Fitting an antibody to a bacterial RNA-binding protein

The surface this antibody covers mixes helices, loops and a few strand residues. It is rich in arginine, with aromatic rings, leucines and serines scattered among the positive charges. It belongs to an RNA-binding protein from Hyphomicrobiales.

The target sequence: MAVRQRLDKWLWFARVASSRSLAARLVAEGHVRLNARRVETPAKPVQPGDVLTIALERQVRVLKILAPGTHRGGFPEASLLFEDLTSRSQS

The starting antibody Fv: VH: EVQLVQSGAEVKKPGASVKVSCKASGYTFTDHEIHWVRQAPGQGLEWIGGIEPEEGYPYYRRKFQGRVTMTADTSTSTVYMELSSLRSEDTAVYYCARYVQIGISLTGSTLYWGQGTLVTVSS VL: DVQVTQSPSSLSASVGDRVTITCRSSQSLYSSDRPNALSWYLHKPGKAPQLLIYDGSNRESGVPDRFSGSGSGTDFTLTISSLQPEDFATYYCLQDYGSDWTFGQGTKVEIK

The predicted pose of the binder on its target:
Amino acid sequence: MAVRQRLDKWLWFARVASSRSLAARLVAEGHVRLNARRVETPAKPVQPGDVLTIALERQVRVLKILAPGTHRGGFPEASLLFEDLTSRSQS
Amino acid sequence: EVQLVQSGAEVKKPGASVKVSCKASGYTFTDHEIHWVRQAPGQGLEWIGGIEPEEGYPYYRRKFQGRVTMTADTSTSTVYMELSSLRSEDTAVYYCARYVQIGISLTGSTLYWGQGTLVTVSS
Amino acid sequence: DVQVTQSPSSLSASVGDRVTITCRSSQSLYSSDRPNALSWYLHKPGKAPQLLIYDGSNRESGVPDRFSGSGSGTDFTLTISSLQPEDFATYYCLQDYGSDWTFGQGTKVEIK
Repeated sequence: MAVRQRLDKWLWFARVASSRSLAARLVAEGHVRLNARRVETPAKPVQPGDVLTIALERQVRVLKILAPGTHRGGFPEASLLFEDLTSRSQS
Repeated sequence: EVQLVQSGAEVKKPGASVKVSCKASGYTFTDHEIHWVRQAPGQGLEWIGGIEPEEGYPYYRRKFQGRVTMTADTSTSTVYMELSSLRSEDTAVYYCARYVQIGISLTGSTLYWGQGTLVTVSS
Repeated sequence: DVQVTQSPSSLSASVGDRVTITCRSSQSLYSSDRPNALSWYLHKPGKAPQLLIYDGSNRESGVPDRFSGSGSGTDFTLTISSLQPEDFATYYCLQDYGSDWTFGQGTKVEIK
């Protein structure tokens, strides 16, 4: 079942950000696009199939959401929440 | 300047509990997790767990699950680690450490440490 | 889960010596979105541990050039190119890749 989850919480579960507060700031400052549109609302609901473009200081990541987070595990568990599309744009 | 200042040394009897505090200053408290690491005499460093301070979301090493509780008080920028059912092997120096992601969100995970708190468990 | 093993557990060296310490992980610590989830710390009795190297190879600000980290995936090396008196300490690697974080058992570097 597709369960909507707050964008800032998803970013934290996916280990894109080290804290929920930092995830919220990343969104609020306009660094995230959801399905190609800028999102500035950290509570914006996201769901599987959504594509995030995340502009970071040294790179841009493109992540397709596969599942909502349920707990914060290590990087292997976090990587199951998304399909990483970033490097494929180069081949 | 960033500081983590821990509460003072404790002497406890087996079976008791201890609660160590870690007061943070010099940064936005909710931006960074606080983790706890201990070193028993003659032993290496051992990770106990950590806490995400905005959600109050703890992470416990499986070995300590059921005996450790971590909490965060955002009004005082303080994290607490409580270890219960103390045994002599819990005698150690306990460190809190700020977990910093270098860059906005992706790279570098580093610990910046408090001064340590000696907890002695003896009859 | 993810374990790291340091080698050697201790060594004796003189000032000016080149020192090499290894850390081997039970599984790869690399992902395409993050550099290797391995860091190196220096620890002296009575002091807090000090970060030397993060992400396998990046030197922390203020750490002298003689410290370097190398390796990727499962095999990592900390090198001290010319040992100084203040470098006699115990060194630890840390993996923060897994759900449980683990330190290596430590390498004590002693004066010969």

HC and LC mark residues of the antibody's heavy and light chains, and residues without either label belong to the target. Numbering runs sequentially along each chain and follows no antibody scheme. Each mutant is built on the best design so far, the baseline, and compared with it. All structures and outcomes here are predictions from a structural model, plausible but untested by experiment.

1. HC D31T + HC Y57R ranks worse than the starting design. In the baseline, HC Asp31 forms a salt bridge with Arg25, while HC Tyr57 rests against Trp12 and His71 and hydrogen-bonds to the Arg72 backbone. The mutant cannot be placed reliably, so its contacts are unknown. Removing an acid and adding an arginine is probably a poor match for such a positive surface.

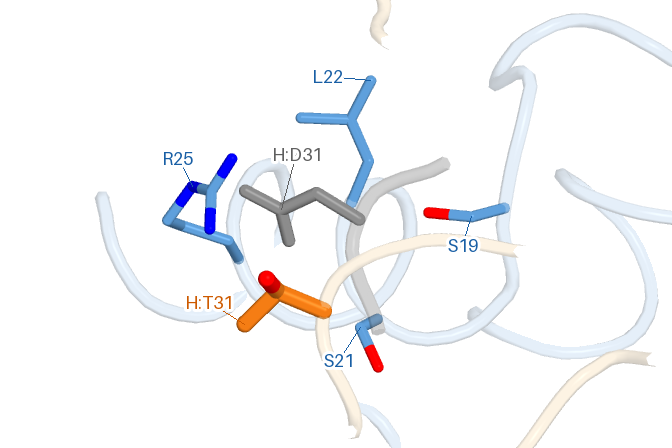
HC D31T beside Ser19, Ser21, Leu22 and Arg25, with the old side chain in gray, the new one in orange and target residues in blue. Dashes in these pictures mark polar contacts in a single prediction; the discussion ignores those that don't recur across predictions.

2. HC E52D + HC E55D + HC Y57E ranks far worse. Before the swaps, HC Glu52 and HC Tyr57 lie against Trp12, and HC Glu55 pairs with Arg20. Afterward, no dependable binding position emerges. Extra negative charge is evidently not enough: the shorter aspartates may fall short of their partners, and the tyrosine ring is gone too.

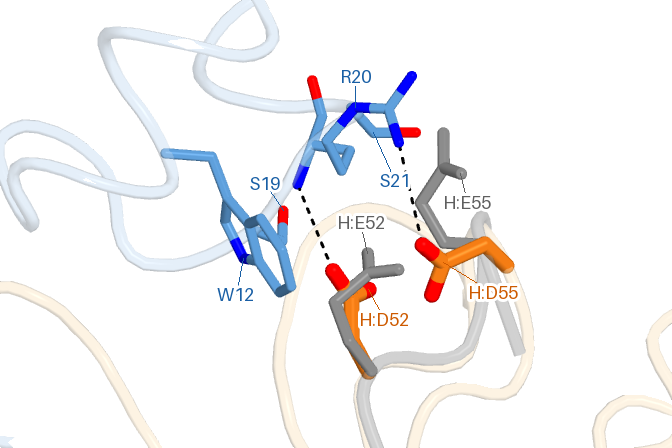
HC E52D + HC E55D, shown with Trp12, Ser19, Arg20 and Ser21.

3. HC E54L + HC Y59W ranks better and becomes the baseline. HC Glu54 hydrogen-bonds to Ser21, whereas the leucine leans on Arg20. HC Tyr59 contacts Arg72, and the tryptophan gives up a hydrogen bond there to lie against both Arg72 and Trp12. Arginine offers a hydrocarbon stem and a flat face as well as a charge, which may explain why these nonpolar partners suit it. The antibody also shifts, gaining a hydrogen bond from HC Glu33 to Trp12 and losing HC Ile104's contact with Leu26, among other changes. Neither swap can take the credit alone.

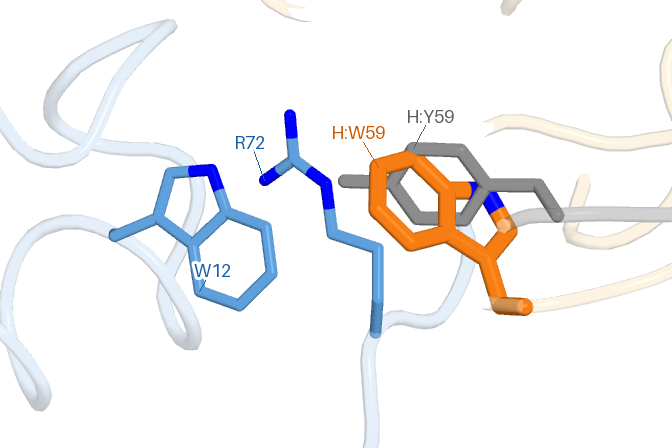
HC Y59W next to Trp12 and Arg72.

4. With HC T30Q + HC W59V, the design ranks worse. HC Thr30 has no consistent contact in this baseline, and glutamine only grazes Ser19 and Ser21. HC Val59 still meets Arg72 but misses Trp12, and HC Asp31 loses its contact with Ser21. Losing the broad ring seems the likelier cause.

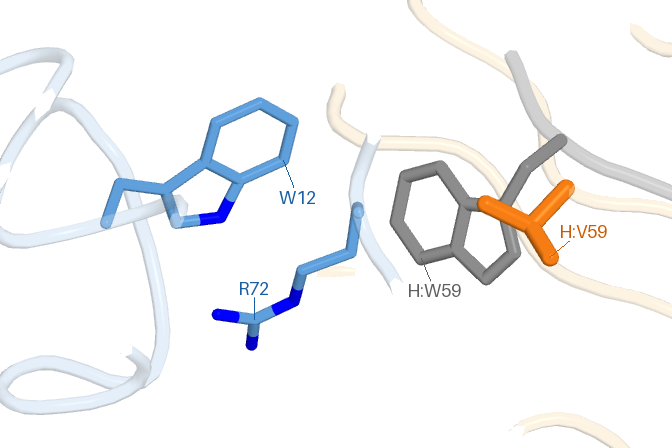
HC W59V with Trp12 and Arg72.

5. HC I104G + LC D33E ranks better, and both swaps carry forward. HC Ile104 no longer has a stable partner, and the glycine just brushes Glu57. LC Glu33 keeps the aspartate's salt bridge to Arg61, and its longer side chain also lies along that residue. Elsewhere, HC Asp31 comes off Ser21 and HC Leu106 off Leu56. The extra reach or a more flexible HC loop could be helping, but the contacts do not settle which.

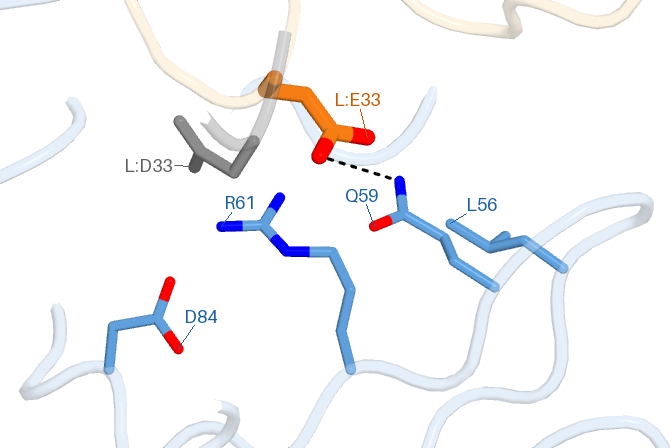
LC D33E among Leu56, Gln59, Arg61 and Asp84.

6. The pair HC W59Q + LC Y97V ranks far worse. It removes two aromatic rings: HC Trp59 from Trp12 and Arg72, and LC Tyr97 from Phe75 and Pro76. The modelled complex is too uncertain to read new contacts from, but the smaller replacements probably cannot cover the same surfaces.

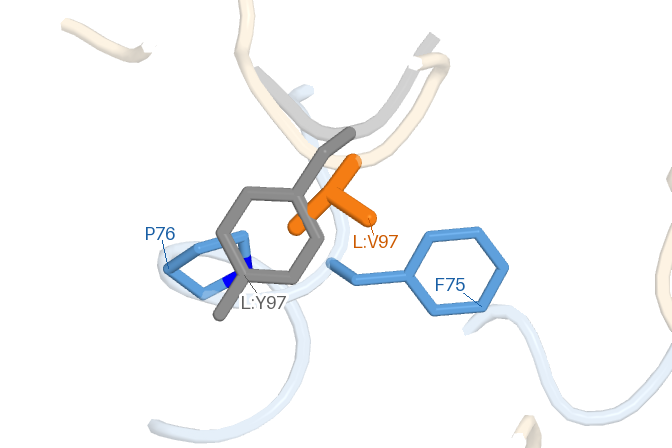
LC Y97V beside Phe75 and Pro76.

7. HC Y57Q + HC T107Q + LC E33W ranks better, giving a new baseline. LC Trp33 gives up the salt bridge to Arg61 and spreads across Val16, Leu56, Arg61, Leu63 and Phe75, a largely hydrophobic patch. Where HC Thr107 touches Phe75, the longer glutamine hydrogen-bonds to the backbone of Arg15 and Val16. HC Gln57 stays on Trp12 but drops the tyrosine's contacts with Phe13 and Thr70. New hydrogen bonds also link HC Gly108 to Ser18 and LC Ser32 to Arg61. Burying nonpolar surface and satisfying backbone groups plausibly outweigh the losses, though each swap's share is unknown.

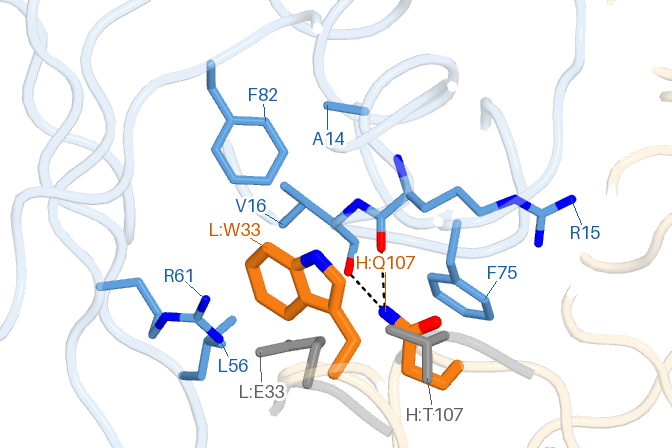
LC E33W + HC T107Q, with target residues including Arg15, Val16, Leu56, Arg61 and Phe75.

8. HC Q107T + LC W33Y ranks far worse. The threonine returns to Phe75, and the hydrogen bonds to the Arg15 and Val16 backbone disappear. LC Tyr33 reaches Arg61 and Phe75 but misses Val16, Leu56 and Leu63. Nearby HC contacts with Ala17, Ser18 and Leu22 go too. Since HC Gln57 is still present, the result suggests that HC Gln107, LC Trp33 or both drive the previous gain.

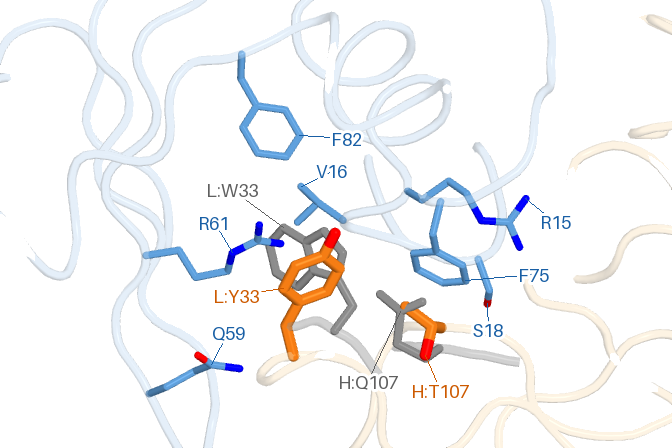
LC W33Y + HC Q107T near Arg15, Val16, Ser18, Arg61 and Phe75.

9. Combining HC E33W + HC L54V + LC W33Y gives a mutant that ranks far worse. In the baseline, HC Glu33 ties together Trp12 and Arg72, HC Leu54 leans on Arg20, and LC Trp33 covers the hydrophobic patch. The mutant has no trustworthy placement. Trading a paired acid for a bulky neutral ring may be costly, but so may the two smaller side chains.

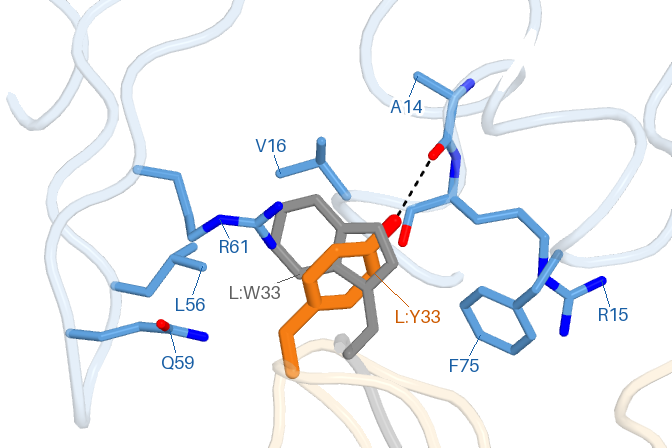
LC W33Y, with target residues including Val16, Leu56, Arg61 and Phe75.

10. HC E33D + HC W59V ranks far worse. Aspartate keeps the charge of HC Glu33 but makes neither its salt bridge to Arg72 nor its hydrogen bond to Trp12. HC Val59 leaves Trp12 and hardly reaches Arg72. LC Ser99 also loses its hydrogen bonds to Gly74 and Glu77, and new contacts with Leu56 and Arg15 do not compensate. Both replacements appear too short for this site.

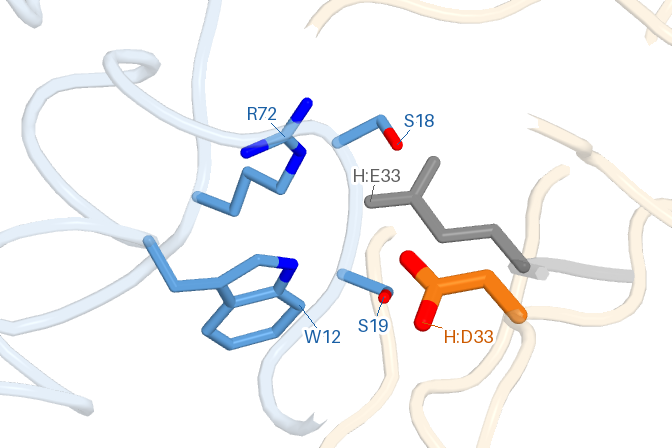
HC E33D with Trp12, Ser18, Ser19 and Arg72.

11. On the light chain, LC S31A + LC D96Y + LC Y97N ranks far worse. All three original residues sit by Phe75: LC Ser31 rests on it, LC Asp96 grazes it, and LC Tyr97 covers it and Pro76 while making a backbone hydrogen bond. The mutant's position is uncertain, so it is only an inference that a new ring next door cannot replace LC Tyr97.

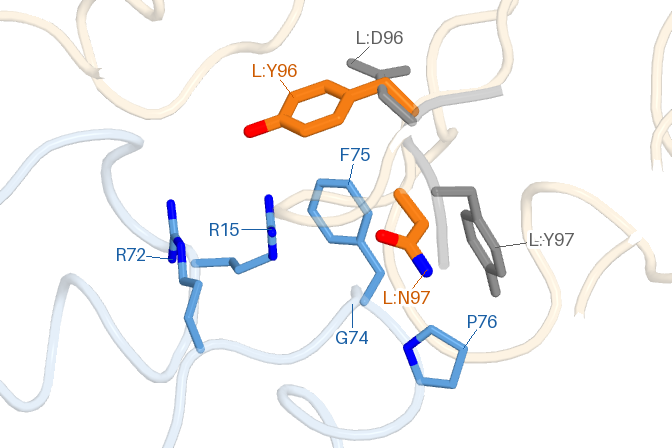
LC Y97N + LC D96Y, overlaid on the baseline's pose, with Arg15, Arg72, Gly74, Phe75 and Pro76.

12. HC T30A + HC Y99F ranks far worse. Each swap removes a hydroxyl. In this baseline HC Thr30 hydrogen-bonds to Ser21, which alanine only skims. HC Tyr99 has faint contact with Arg15 and Ser18, while phenylalanine settles against Ser18, and the backbones of HC Leu106 and HC Gly108 lose hydrogen bonds to that serine. Disturbing the polar network around the two serines is a likely explanation.

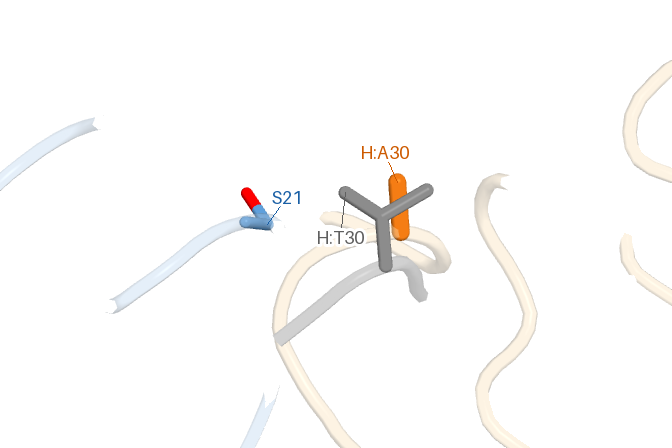
HC T30A beside Ser21.

13. With HC D31N + HC E52Q + LC S31G, the antibody ranks far worse. Two acids become neutral amides: HC Asp31, which pairs with Arg25, and HC Glu52, which lies against Trp12 and Arg20. Glycine also removes the LC Ser31 side chain beside Phe75. No reliable complex is predicted. Because the amides roughly preserve shape, lost charge is a reasonable suspect, although a looser LC loop could contribute.

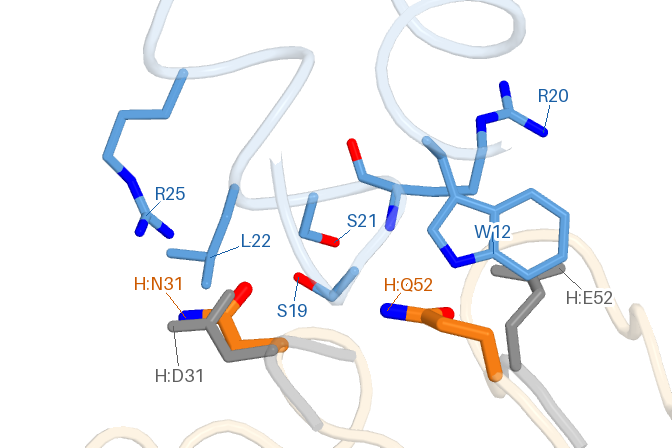
HC D31N + HC E52Q, overlaid on the baseline's pose, near Trp12, Ser19, Arg20 and Arg25.

14. HC E33Y + HC W59D ranks far worse. HC Tyr33 looks well connected, hydrogen-bonding to Trp12 and Arg72 and lying against both, but it cannot replace the glutamate's salt bridge. HC Asp59 scarcely meets Arg72 and leaves Trp12. HC Asp31 and HC Glu52 gain contacts, while HC Glu55 loses its salt bridge to Lys9 and HC Gly108 its hydrogen bond to Ser18. The acid and the ring apparently cannot just trade places.

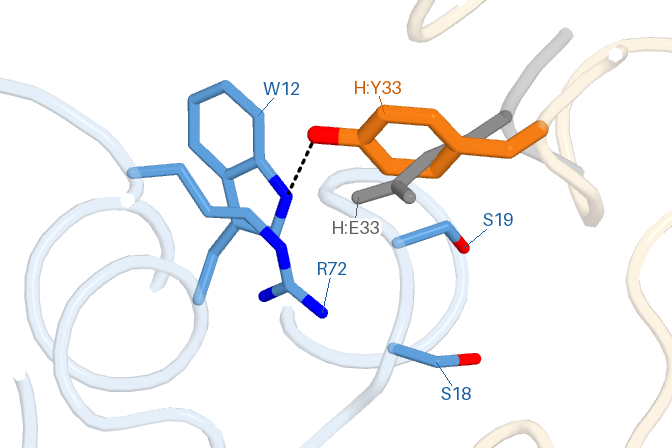
HC E33Y among Trp12, Ser18, Ser19 and Arg72.

15. The mutant LC R34A + LC G98Q ranks far worse. Alanine touches Phe75 as the arginine does, and glutamine, like the glycine, makes only glancing contact around Gly74. These local contacts do not explain the drop. The effect may be indirect, since HC Gln57 leaves Trp12 and HC Leu106 loses its contact with Ala17 and a hydrogen bond to Ser18.

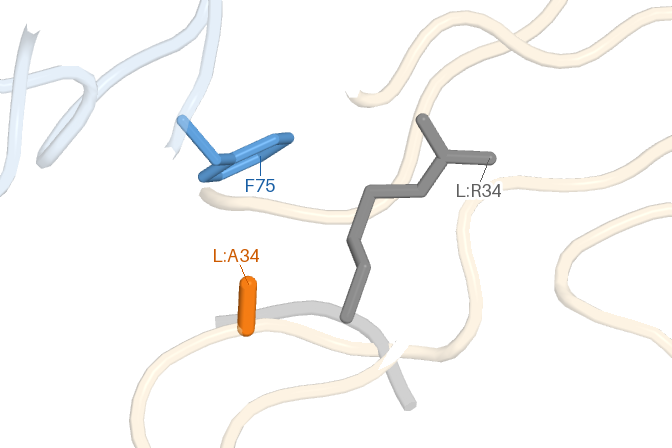
LC R34A next to Phe75.

The best design is mutant 7, which ranks far better than the start and has a confidently predicted interface. Its accumulated swaps are HC E54L + HC Y57Q + HC Y59W + HC I104G + HC T107Q + LC D33W.

Its sequence: VH: EVQLVQSGAEVKKPGASVKVSCKASGYTFTDHEIHWVRQAPGQGLEWIGGIEPLEGQPWYRRKFQGRVTMTADTSTSTVYMELSSLRSEDTAVYYCARYVQIGGSLQGSTLYWGQGTLVTVSS VL: DVQVTQSPSSLSASVGDRVTITCRSSQSLYSSWRPNALSWYLHKPGKAPQLLIYDGSNRESGVPDRFSGSGSGTDFTLTISSLQPEDFATYYCLQDYGSDWTFGQGTKVEIK

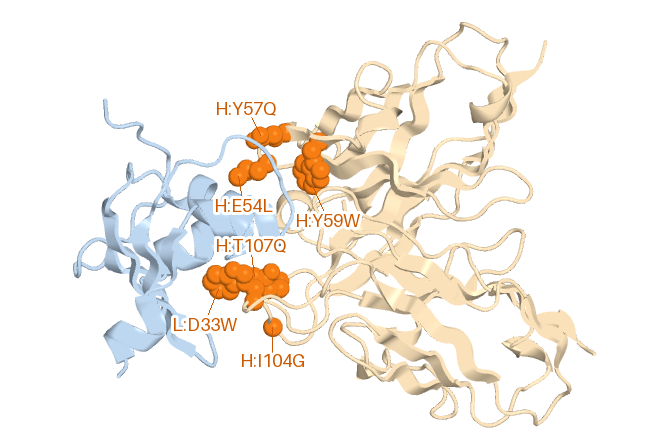
The whole final complex, with the target in pale blue, the antibody in pale orange and side chains that differ from the start as orange spheres.

So what does this target want from a binder? Every mutant combines swaps, so preferences at single positions remain inferences. The predictions favor large aromatic side chains at three sites: LC Trp33 on the patch around Val16, Leu56 and Leu63, HC Trp59 against Trp12 and Arg72, and LC Tyr97 over Phe75 and Pro76. They also favor acids that reach their partners, with HC Asp31 at Arg25, HC Glu33 at Arg72 and HC Glu55 at Lys9 and Arg20, while HC Glu52 and HC Leu54 lie against Arg20. Polar groups complete the fit: HC Gln107 bonds to the backbone of Arg15 and Val16, the neighboring HC backbone to Ser18, and HC Thr30 to Ser21.

The predictions argue against shrinking those rings, shortening or neutralizing the acids, and stripping the hydroxyls from HC Thr30 and HC Tyr99. They also suggest keeping HC position 57 uncharged and leaving LC Arg34 and LC Gly98 alone. Yet an arginine does not always call for an acid: where Arg61 borders a hydrophobic patch, the favored design covers both with a tryptophan.